# Shaping a minibinder against a DUF3990 domain-containing protein

A surface that mixes charged and oily groups poses a double problem for a binder, which must cover the nonpolar side chains without stripping water from charges it cannot pair. The site considered here, on a DUF3990 domain-containing protein from the Bacillus cereus group, is of this kind: aromatic and aliphatic residues lie among aspartates, glutamates and arginines. The binder is a helical protein of 75 residues.

Target sequence: MKINLYHRASKEKAESIMKNGFRLPDESGRWGKGIYFATTDNWQISSFGDTVIKAVVDSSDILSRKYELIARDYDLDLEEPEGYTHMDEFVTRILRYKGIAIDYENNEYEDIEVCIYDTSVLLGIQILSCG

Starting binder sequence: ERLEDQLEELLVRSEDPERDVRAILLEYAESERGRRIVEESIREFVRALRSGDPEEAVRITLRAVARLFRDARSR

A model of the two together, with the target as the first chain:
Amino acid sequence: MKINLYHRASKEKAESIMKNGFRLPDESGRWGKGIYFATTDNWQISSFGDTVIKAVVDSSDILSRKYELIARDYDLDLEEPEGYTHMDEFVTRILRYKGIAIDYENNEYEDIEVCIYDTSVLLGIQILSCG
Amino acid sequence: ERLEDQLEELLVRSEDPERDVRAILLEYAESERGRRIVEESIREFVRALRSGDPEEAVRITLRAVARLFRDARSR
């Protein structure tokens, strides 16, 4: 099943992405080194910029879990600072997925956070709006 | 093939799932603490199988692999 992913960035960053593609960061975010998306075009993510980039991914490439279950199922300590920083390696090497989708359920945006560890799975990359 | 799919198939086909899962987990154990994680996890795995909950048994095994992965990286 194809799912839509939305990424907000500055206009300059978005133009670079359109020219060069997404590039994996050197720094880990909460769920590891990857590109962070939402499954909706939600305004609360606007702190990253006003330009919206849409991509598409096959859900079969993505490990999808509810937040509380992923902590239980993978023995994560939500208060341990380094608890999540290796998720990119664990998910890709051991579990053999290309990204992870976390459903917080109690998020007011009803949004699912997606971290993509392998940019080759991103299809149909396009700018939707330049804010 | 994904580890969770391998585990699900193992639970259907294996004649001795405890032995087979222990062997898998030991591949990830790199320390004495790791070996203790394996034995703790096997006890939980067996309990889940005896209670008729193969989905919980798979979850327990994946959790064990995550713990072993982090243990190996903490050195």

All structures and outcomes described here are computed predictions, not measurements, and real binding may differ. Each round mutates the template, meaning the best design so far, and is judged against it. Mutations are always in the binder, and target residues are identified as such.

## Helix 4 and the amino terminus

Round 1 makes R59→K, R63→Y and F69→G in helix 4. R59 rests on target D73, close to the like charge of target R72. R63 forms a salt bridge with target D75 and a hydrogen bond to the backbone of target R72, while F69 lies against target E89, F90 and I94. When introduced into this binder, the mutations are predicted to impair binding severely. No reliable complex emerges. Losing both an aromatic ring and a charge pair is a plausible cause, but their effects cannot be separated.

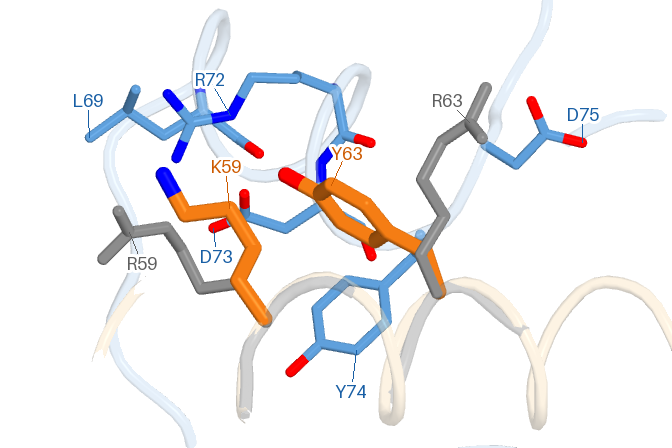
R63→Y and R59→K, overlaid on the template's pose near target R72, D73 and D75, with old side chains gray, new ones orange and target residues blue. Only one of the repeated predictions is pictured each time, with dashes for its possible hydrogen bonds; some don't hold up in repeat predictions, and the text doesn't count them.

Round 2 combines R2→H, L3→H and Y28→F. R2, in the opening loop, hydrogen-bonds to the backbone of target S60 and R96 and leans on target Y97. L3 in helix 1 grazes target I94, which Y28 in helix 2 contacts more fully. The combination is likely a major setback. The binder can no longer be placed with confidence, perhaps because polar histidine is a poor substitute for leucine, although any of the three changes could be responsible.

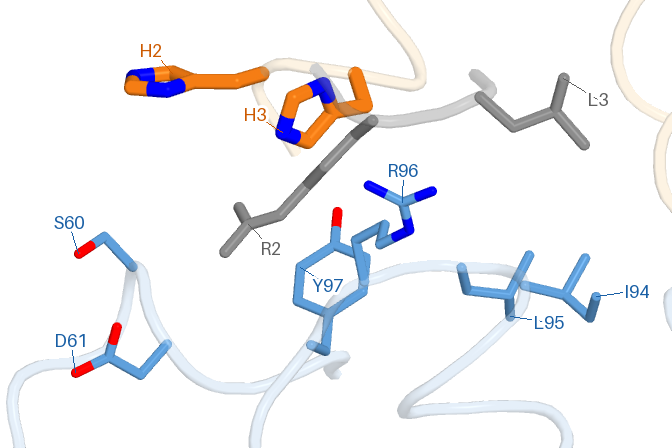
R2→H and L3→H, overlaid on the template's pose near target S60, I94, R96 and Y97.

Round 3 pairs R13→Y with A66→G. R13 in helix 1 has no lasting contact with the target, whereas the methyl group of A66 in helix 4 meets target Y74 and F90. Introduced into the template, the pair produces a large predicted loss in binding. There is no trustworthy bound structure to show which mutation is at fault, and the starting design remains the template.

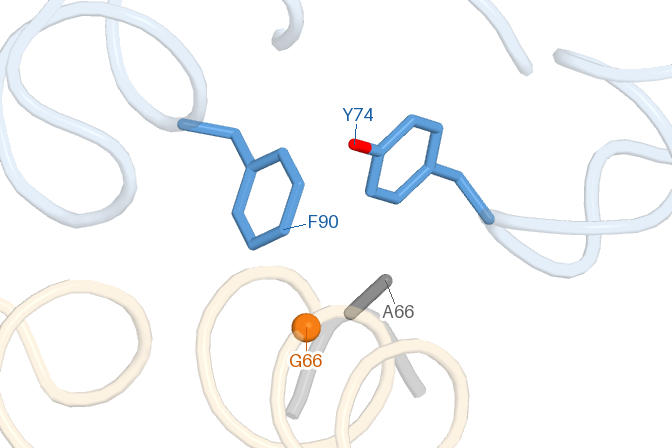
A66→G, overlaid on the template's pose beside target Y74 and F90.

Round 4 makes R2→P alone, replacing the arginine that reaches the backbone of target S60 and R96. If tested, this mutant is expected to come out ahead of the template, and it is carried forward. Proline gives up those hydrogen bonds but stays against target Y97. Binder E1 gains a backbone hydrogen bond to target R96, and L3 now lies on target L95 and bonds with it backbone to backbone, although E4 loses its hydrogen bond to target Y97. Because proline restricts the main chain, it may hold the terminus in a shape suited to this pairing.

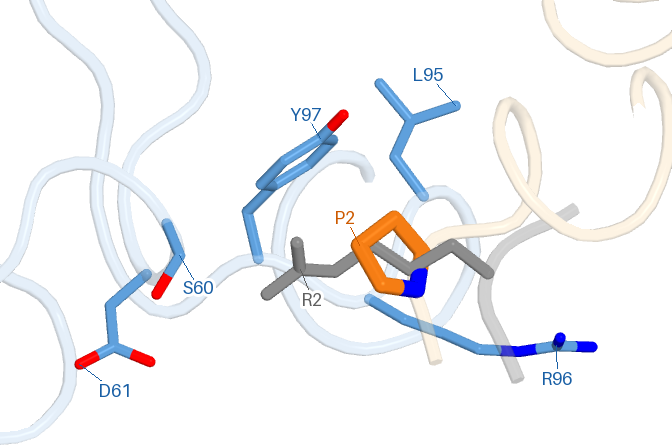
R2→P beside target S60, L95, R96 and Y97.

Round 5 makes E4→R in helix 1, reversing the charge of a residue that forms a salt bridge with target R65. In the prediction, the mutant looks like a long step backward. The arginine finds a salt bridge with target D73 but sits near the positive target R65. Binder E1 switches to target R65 and Y97, and the contacts of L3 with target L95 disappear. Repulsion probably rearranges the terminus at a cost that the new charge pairs do not repay, so E4 is retained.

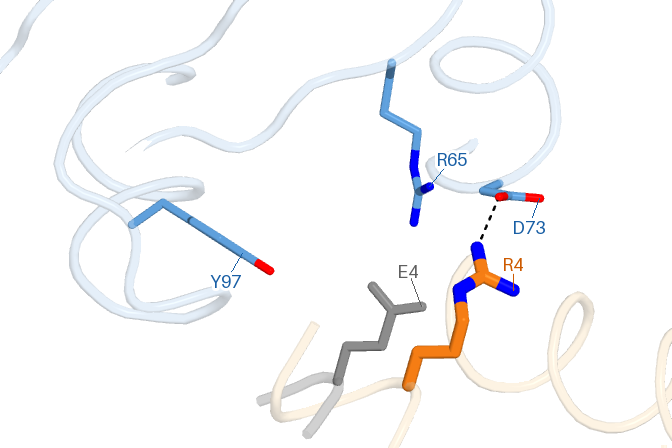
E4→R with target R65, D73 and Y97.

## The nonpolar patch and its charged rim

Round 6 joins Y28→I to A66→G. Y28 contacts target I94, and A66 contacts target Y74 and F90. When introduced into this binder, the pair is predicted to improve binding, and both mutations enter the template. I28 keeps the contact with target I94, while G66 only brushes target Y74 and L76. Binder V65 and E4 now reach target Y74, the latter by a hydrogen bond, and L62 meets target D73. R63 loses its contacts with target R72, and R59 escapes that residue's like charge. Removing the methyl may let helix 4 settle differently, but neither mutation is isolated. The contrast with round 3 suggests that the loss there arises from R13→Y or from the surrounding sequence.

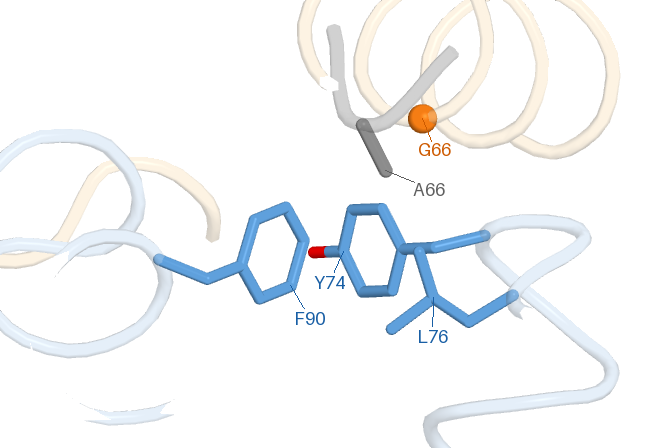
A66→G with target Y74, L76 and F90.

Round 7 makes E1→M, Q6→E and I42→V. In this template E1 makes only glancing contact with target R96, Q6 in helix 1 hydrogen-bonds to the same arginine, and I42 in helix 3 has no steady target partner. The set is likely a wash and is not adopted. M1 makes a backbone hydrogen bond to target R96, E6 forms a salt bridge with it, and V42 remains uninvolved. These contacts bring no evident advantage, possibly because water competes for them.

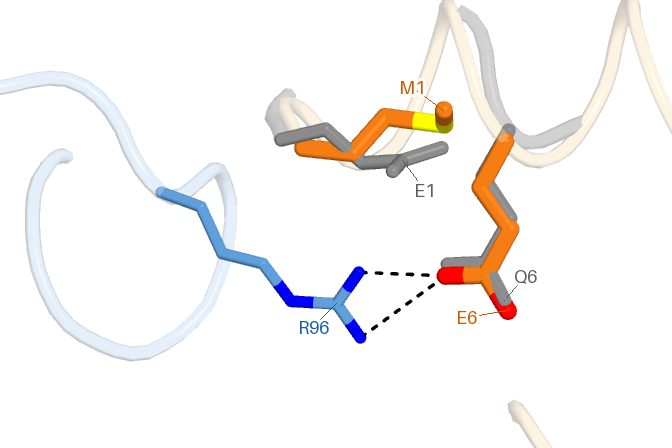
Q6→E and E1→M beside target R96.

Round 8 introduces R63→H and V65→M in helix 4, where R63 pairs with target D75 and V65 sits against target Y74 and F90. In the template, these changes produce a steep loss in computed binding. No dependable binding arrangement is found. Histidine is shorter than arginine and mostly neutral, and methionine may be too long for the space beside the target's rings; either could account for the result.

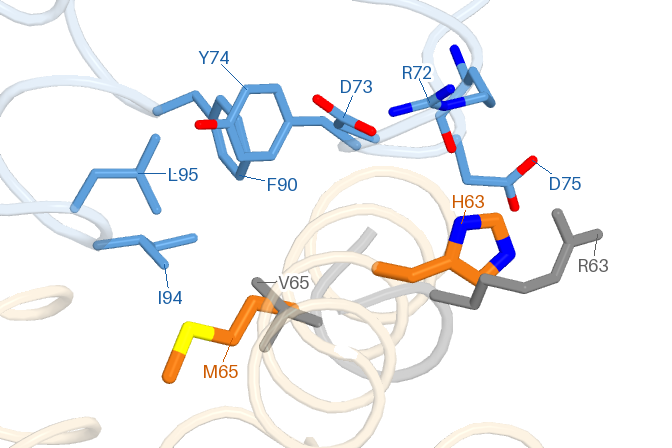
R63→H and V65→M near target Y74, D75, F90 and I94.

Round 9 makes F69→L alone, at a ring that now rests on target H86, E89 and F90. If tested, the mutant should fall far behind the template. Its position on the target becomes uncertain. Since leucine is also hydrophobic, the site appears to need something more specific, probably the broad, flat face that phenylalanine offers to neighbouring rings.

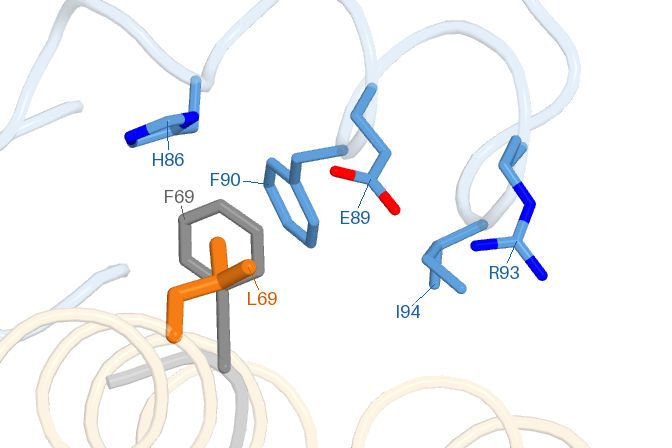
F69→L among target H86, E89 and F90.

Round 10 isolates Q6→E, at the glutamine that hydrogen-bonds to target R96. As modelled, the mutant looks like a wash, and the template stands. A salt bridge replaces the hydrogen bond, as in round 7. A carboxylate is more costly to dehydrate than an amide, which may cancel the added attraction.

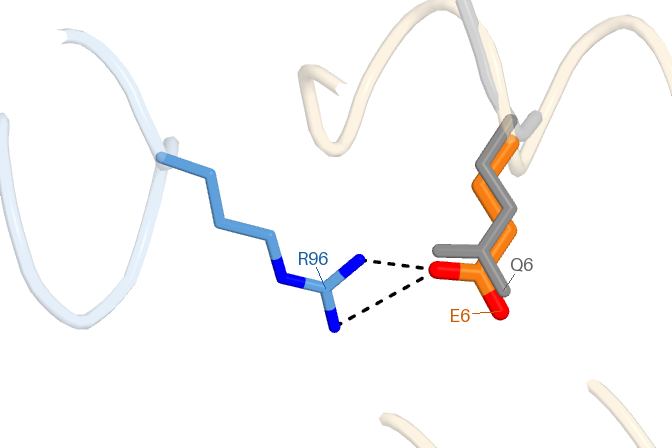
Q6→E beside target R96.

## Helix 4 against the target's aromatic residues

Round 11 combines L62→F, R63→W and F69→L. L62 touches target D73 and Y74, R63 pairs with target D75, and F69 covers target H86, E89 and F90. When introduced together, the mutations are expected to impair binding greatly. The variant has no well-defined placement. F69→L is damaging enough alone to explain this, so the new rings at 62 and 63 can only be said not to rescue it.

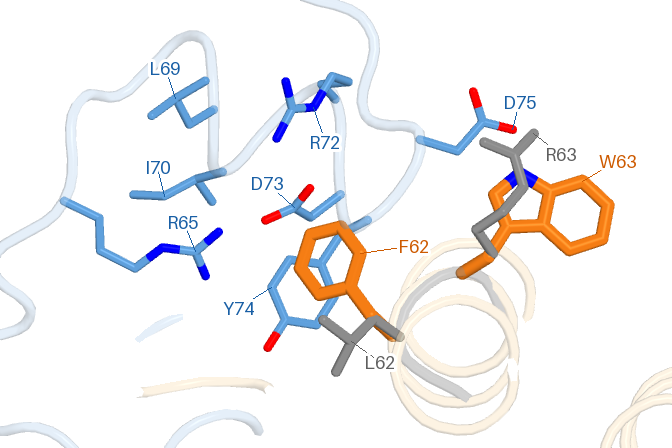
L62→F and R63→W, overlaid on the template's pose near target D73, Y74 and D75.

Round 12 makes I28→K, R63→K and F69→V, altering the contacts with target I94, target D75 and the patch around target F90, respectively. This is likely a severe setback. With no credible complex to inspect, the reasons are inferred: valine covers much less surface than phenylalanine, and lysine at 28 would bring a charge to a nonpolar contact. The share of R63→K, which preserves charge, is unknown.

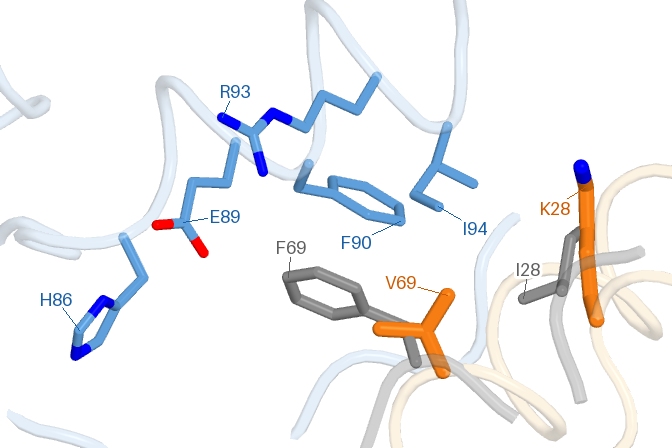
F69→V and I28→K near target H86, F90 and I94.

Round 13 makes F69→I, again exchanging the ring that lies on target H86, E89 and F90. Introduced into the template, it produces a large expected loss in binding. The bound geometry is unresolved. Isoleucine and leucine branch differently yet fare alike, which points to the missing ring as the cause.

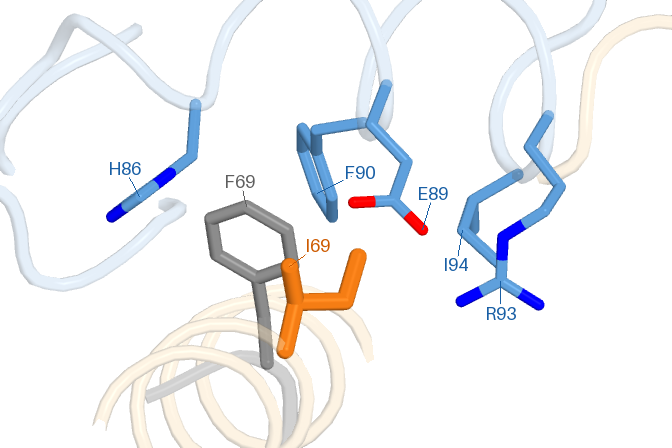
F69→I among target H86, E89 and F90.

Round 14 makes F69→R, putting a long, positive side chain where the ring contacts the acidic target E89 and its neighbours. If tested, the mutant should trail the template by a wide margin. No convincing docked structure supports a salt bridge with target E89. Arginine probably replaces the ring's nonpolar packing poorly, and the nearby target R93 may repel it. The template keeps F69.

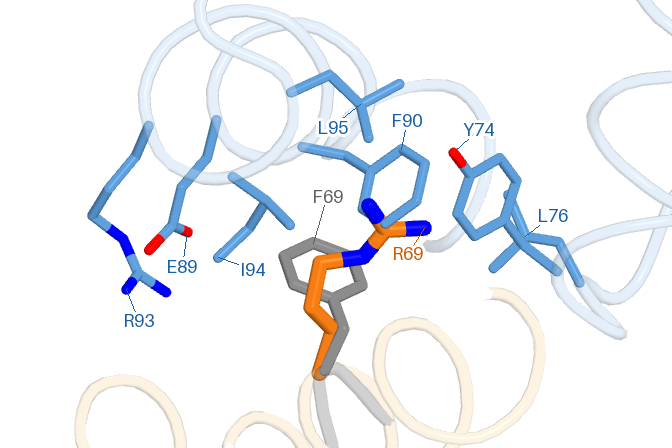
F69→R, overlaid on the template's pose near target E89, F90, R93 and I94.

## The middle of helix 4 and the contacts of helix 1

Round 15 combines E1→M, Q6→E and V65→A. E1 skims target R96, Q6 hydrogen-bonds to it, and V65 presses on target Y74 and F90. This mutant looks like an improvement in the prediction and becomes the template. M1 and E6 engage target R96 as in round 7, while A65 only lightly touches target F90 and I94. Binder R67 gains a salt bridge with target D75, whereas E4 loses its hydrogen bond to target Y74 and L62 leaves target D73. Because the first two mutations bring no gain in round 7, V65→A is the likeliest contributor, though it is not tested alone. A smaller side chain may let the helix seat more favorably.

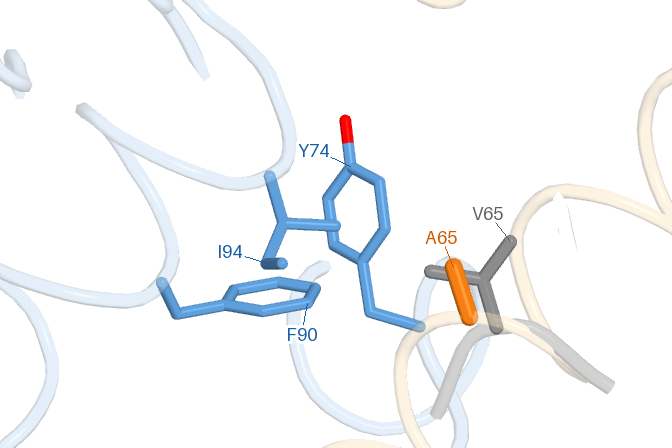
V65→A with target Y74, F90 and I94.

Round 16 pairs L3→A with R63→H. L3 holds target L95 through both side chain and backbone, while R63 now has only marginal contact with target residues R72 to D75. When introduced into this binder, the pair is predicted to weaken binding sharply and is not kept. No secure placement results. Alanine could still make the backbone hydrogen bond but would lose much of the packing that may support it. R63→H also accompanies the loss in round 8, however, so its part cannot be excluded.

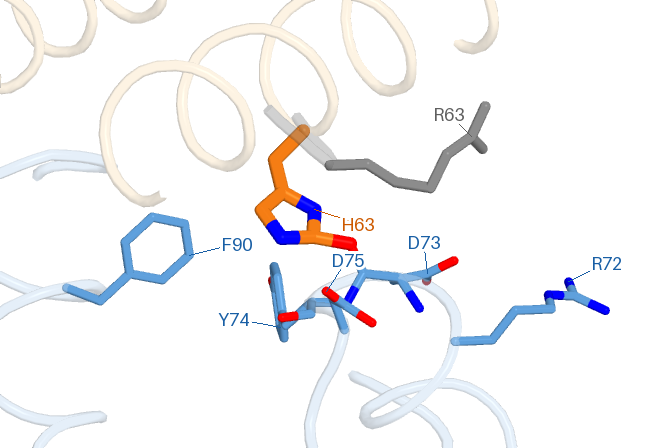
R63→H near target R72, D73, Y74 and D75.

Round 17 makes L10→R, A57→R and G66→M. Neither L10 in helix 1 nor A57 in helix 4 contacts the target consistently, and G66 lies just within reach of target Y74, D75, L76 and F90. The trio is likely a substantial setback, leaving the template unchanged. Methionine lodges against target Y74, M87 and F90, but binder R70 loses its contact with target L76, and neither new arginine finds a steady target partner. Bulk at 66 may displace the helix, or the arginines may disturb the binder's own fold; the contacts do not settle which.

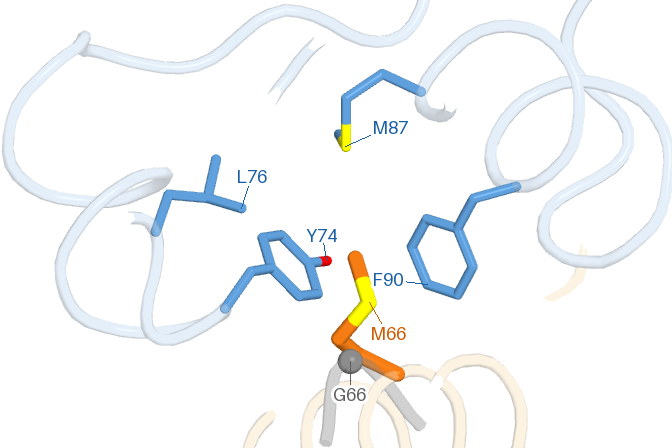
G66→M with target Y74, L76, M87 and F90.

## The interface as a whole

The best design is that of round 15, which carries E1→M, R2→P, Q6→E, Y28→I, V65→A and A66→G. It is predicted to be far better than the starting binder, and its interface is modelled with confidence.

Final binder sequence: MPLEDELEELLVRSEDPERDVRAILLEIAESERGRRIVEESIREFVRALRSGDPEEAVRITLRAAGRLFRDARSR

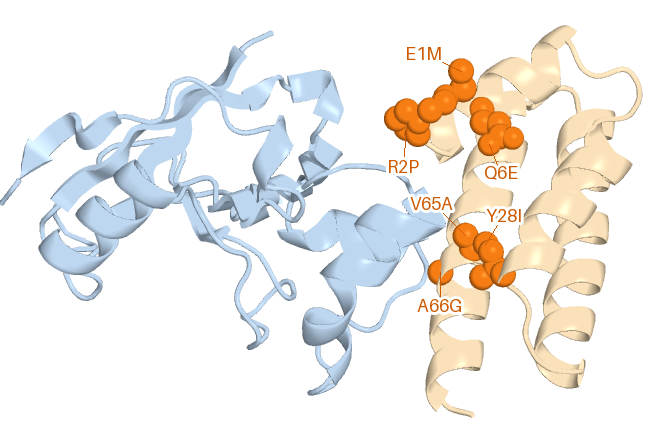
The final complex, with the target pale blue, the binder pale orange and the side chains that differ from the start shown as orange spheres.

The predictions most clearly favor phenylalanine at binder position 69, lying against target H86, E89 and F90. Leucine, isoleucine and arginine each fare far worse there as single mutations. One helical turn away, the favored design has small residues, A65 and G66, although the evidence for both comes from combined mutations. Aliphatic side chains extend the nonpolar contact, with I28 on target I94 and L62 on target Y74. Arginines supply the polar contacts of helix 4: R67 and R70 pair with target D75, and binder R73 hydrogen-bonds to target H86.

At the amino terminus, the predictions favor proline at 2 against target Y97, leucine at 3 paired with target L95, and an acidic residue at 4 facing target R65. Glutamine and glutamate at 6 serve about equally beside target R96. The clearest things to avoid are removal of the ring at 69 and a positive charge at 4. Long side chains at 65 or 66 and replacements of L3 or R63 also warrant caution, though they appear only alongside other mutations in designs predicted to bind much worse.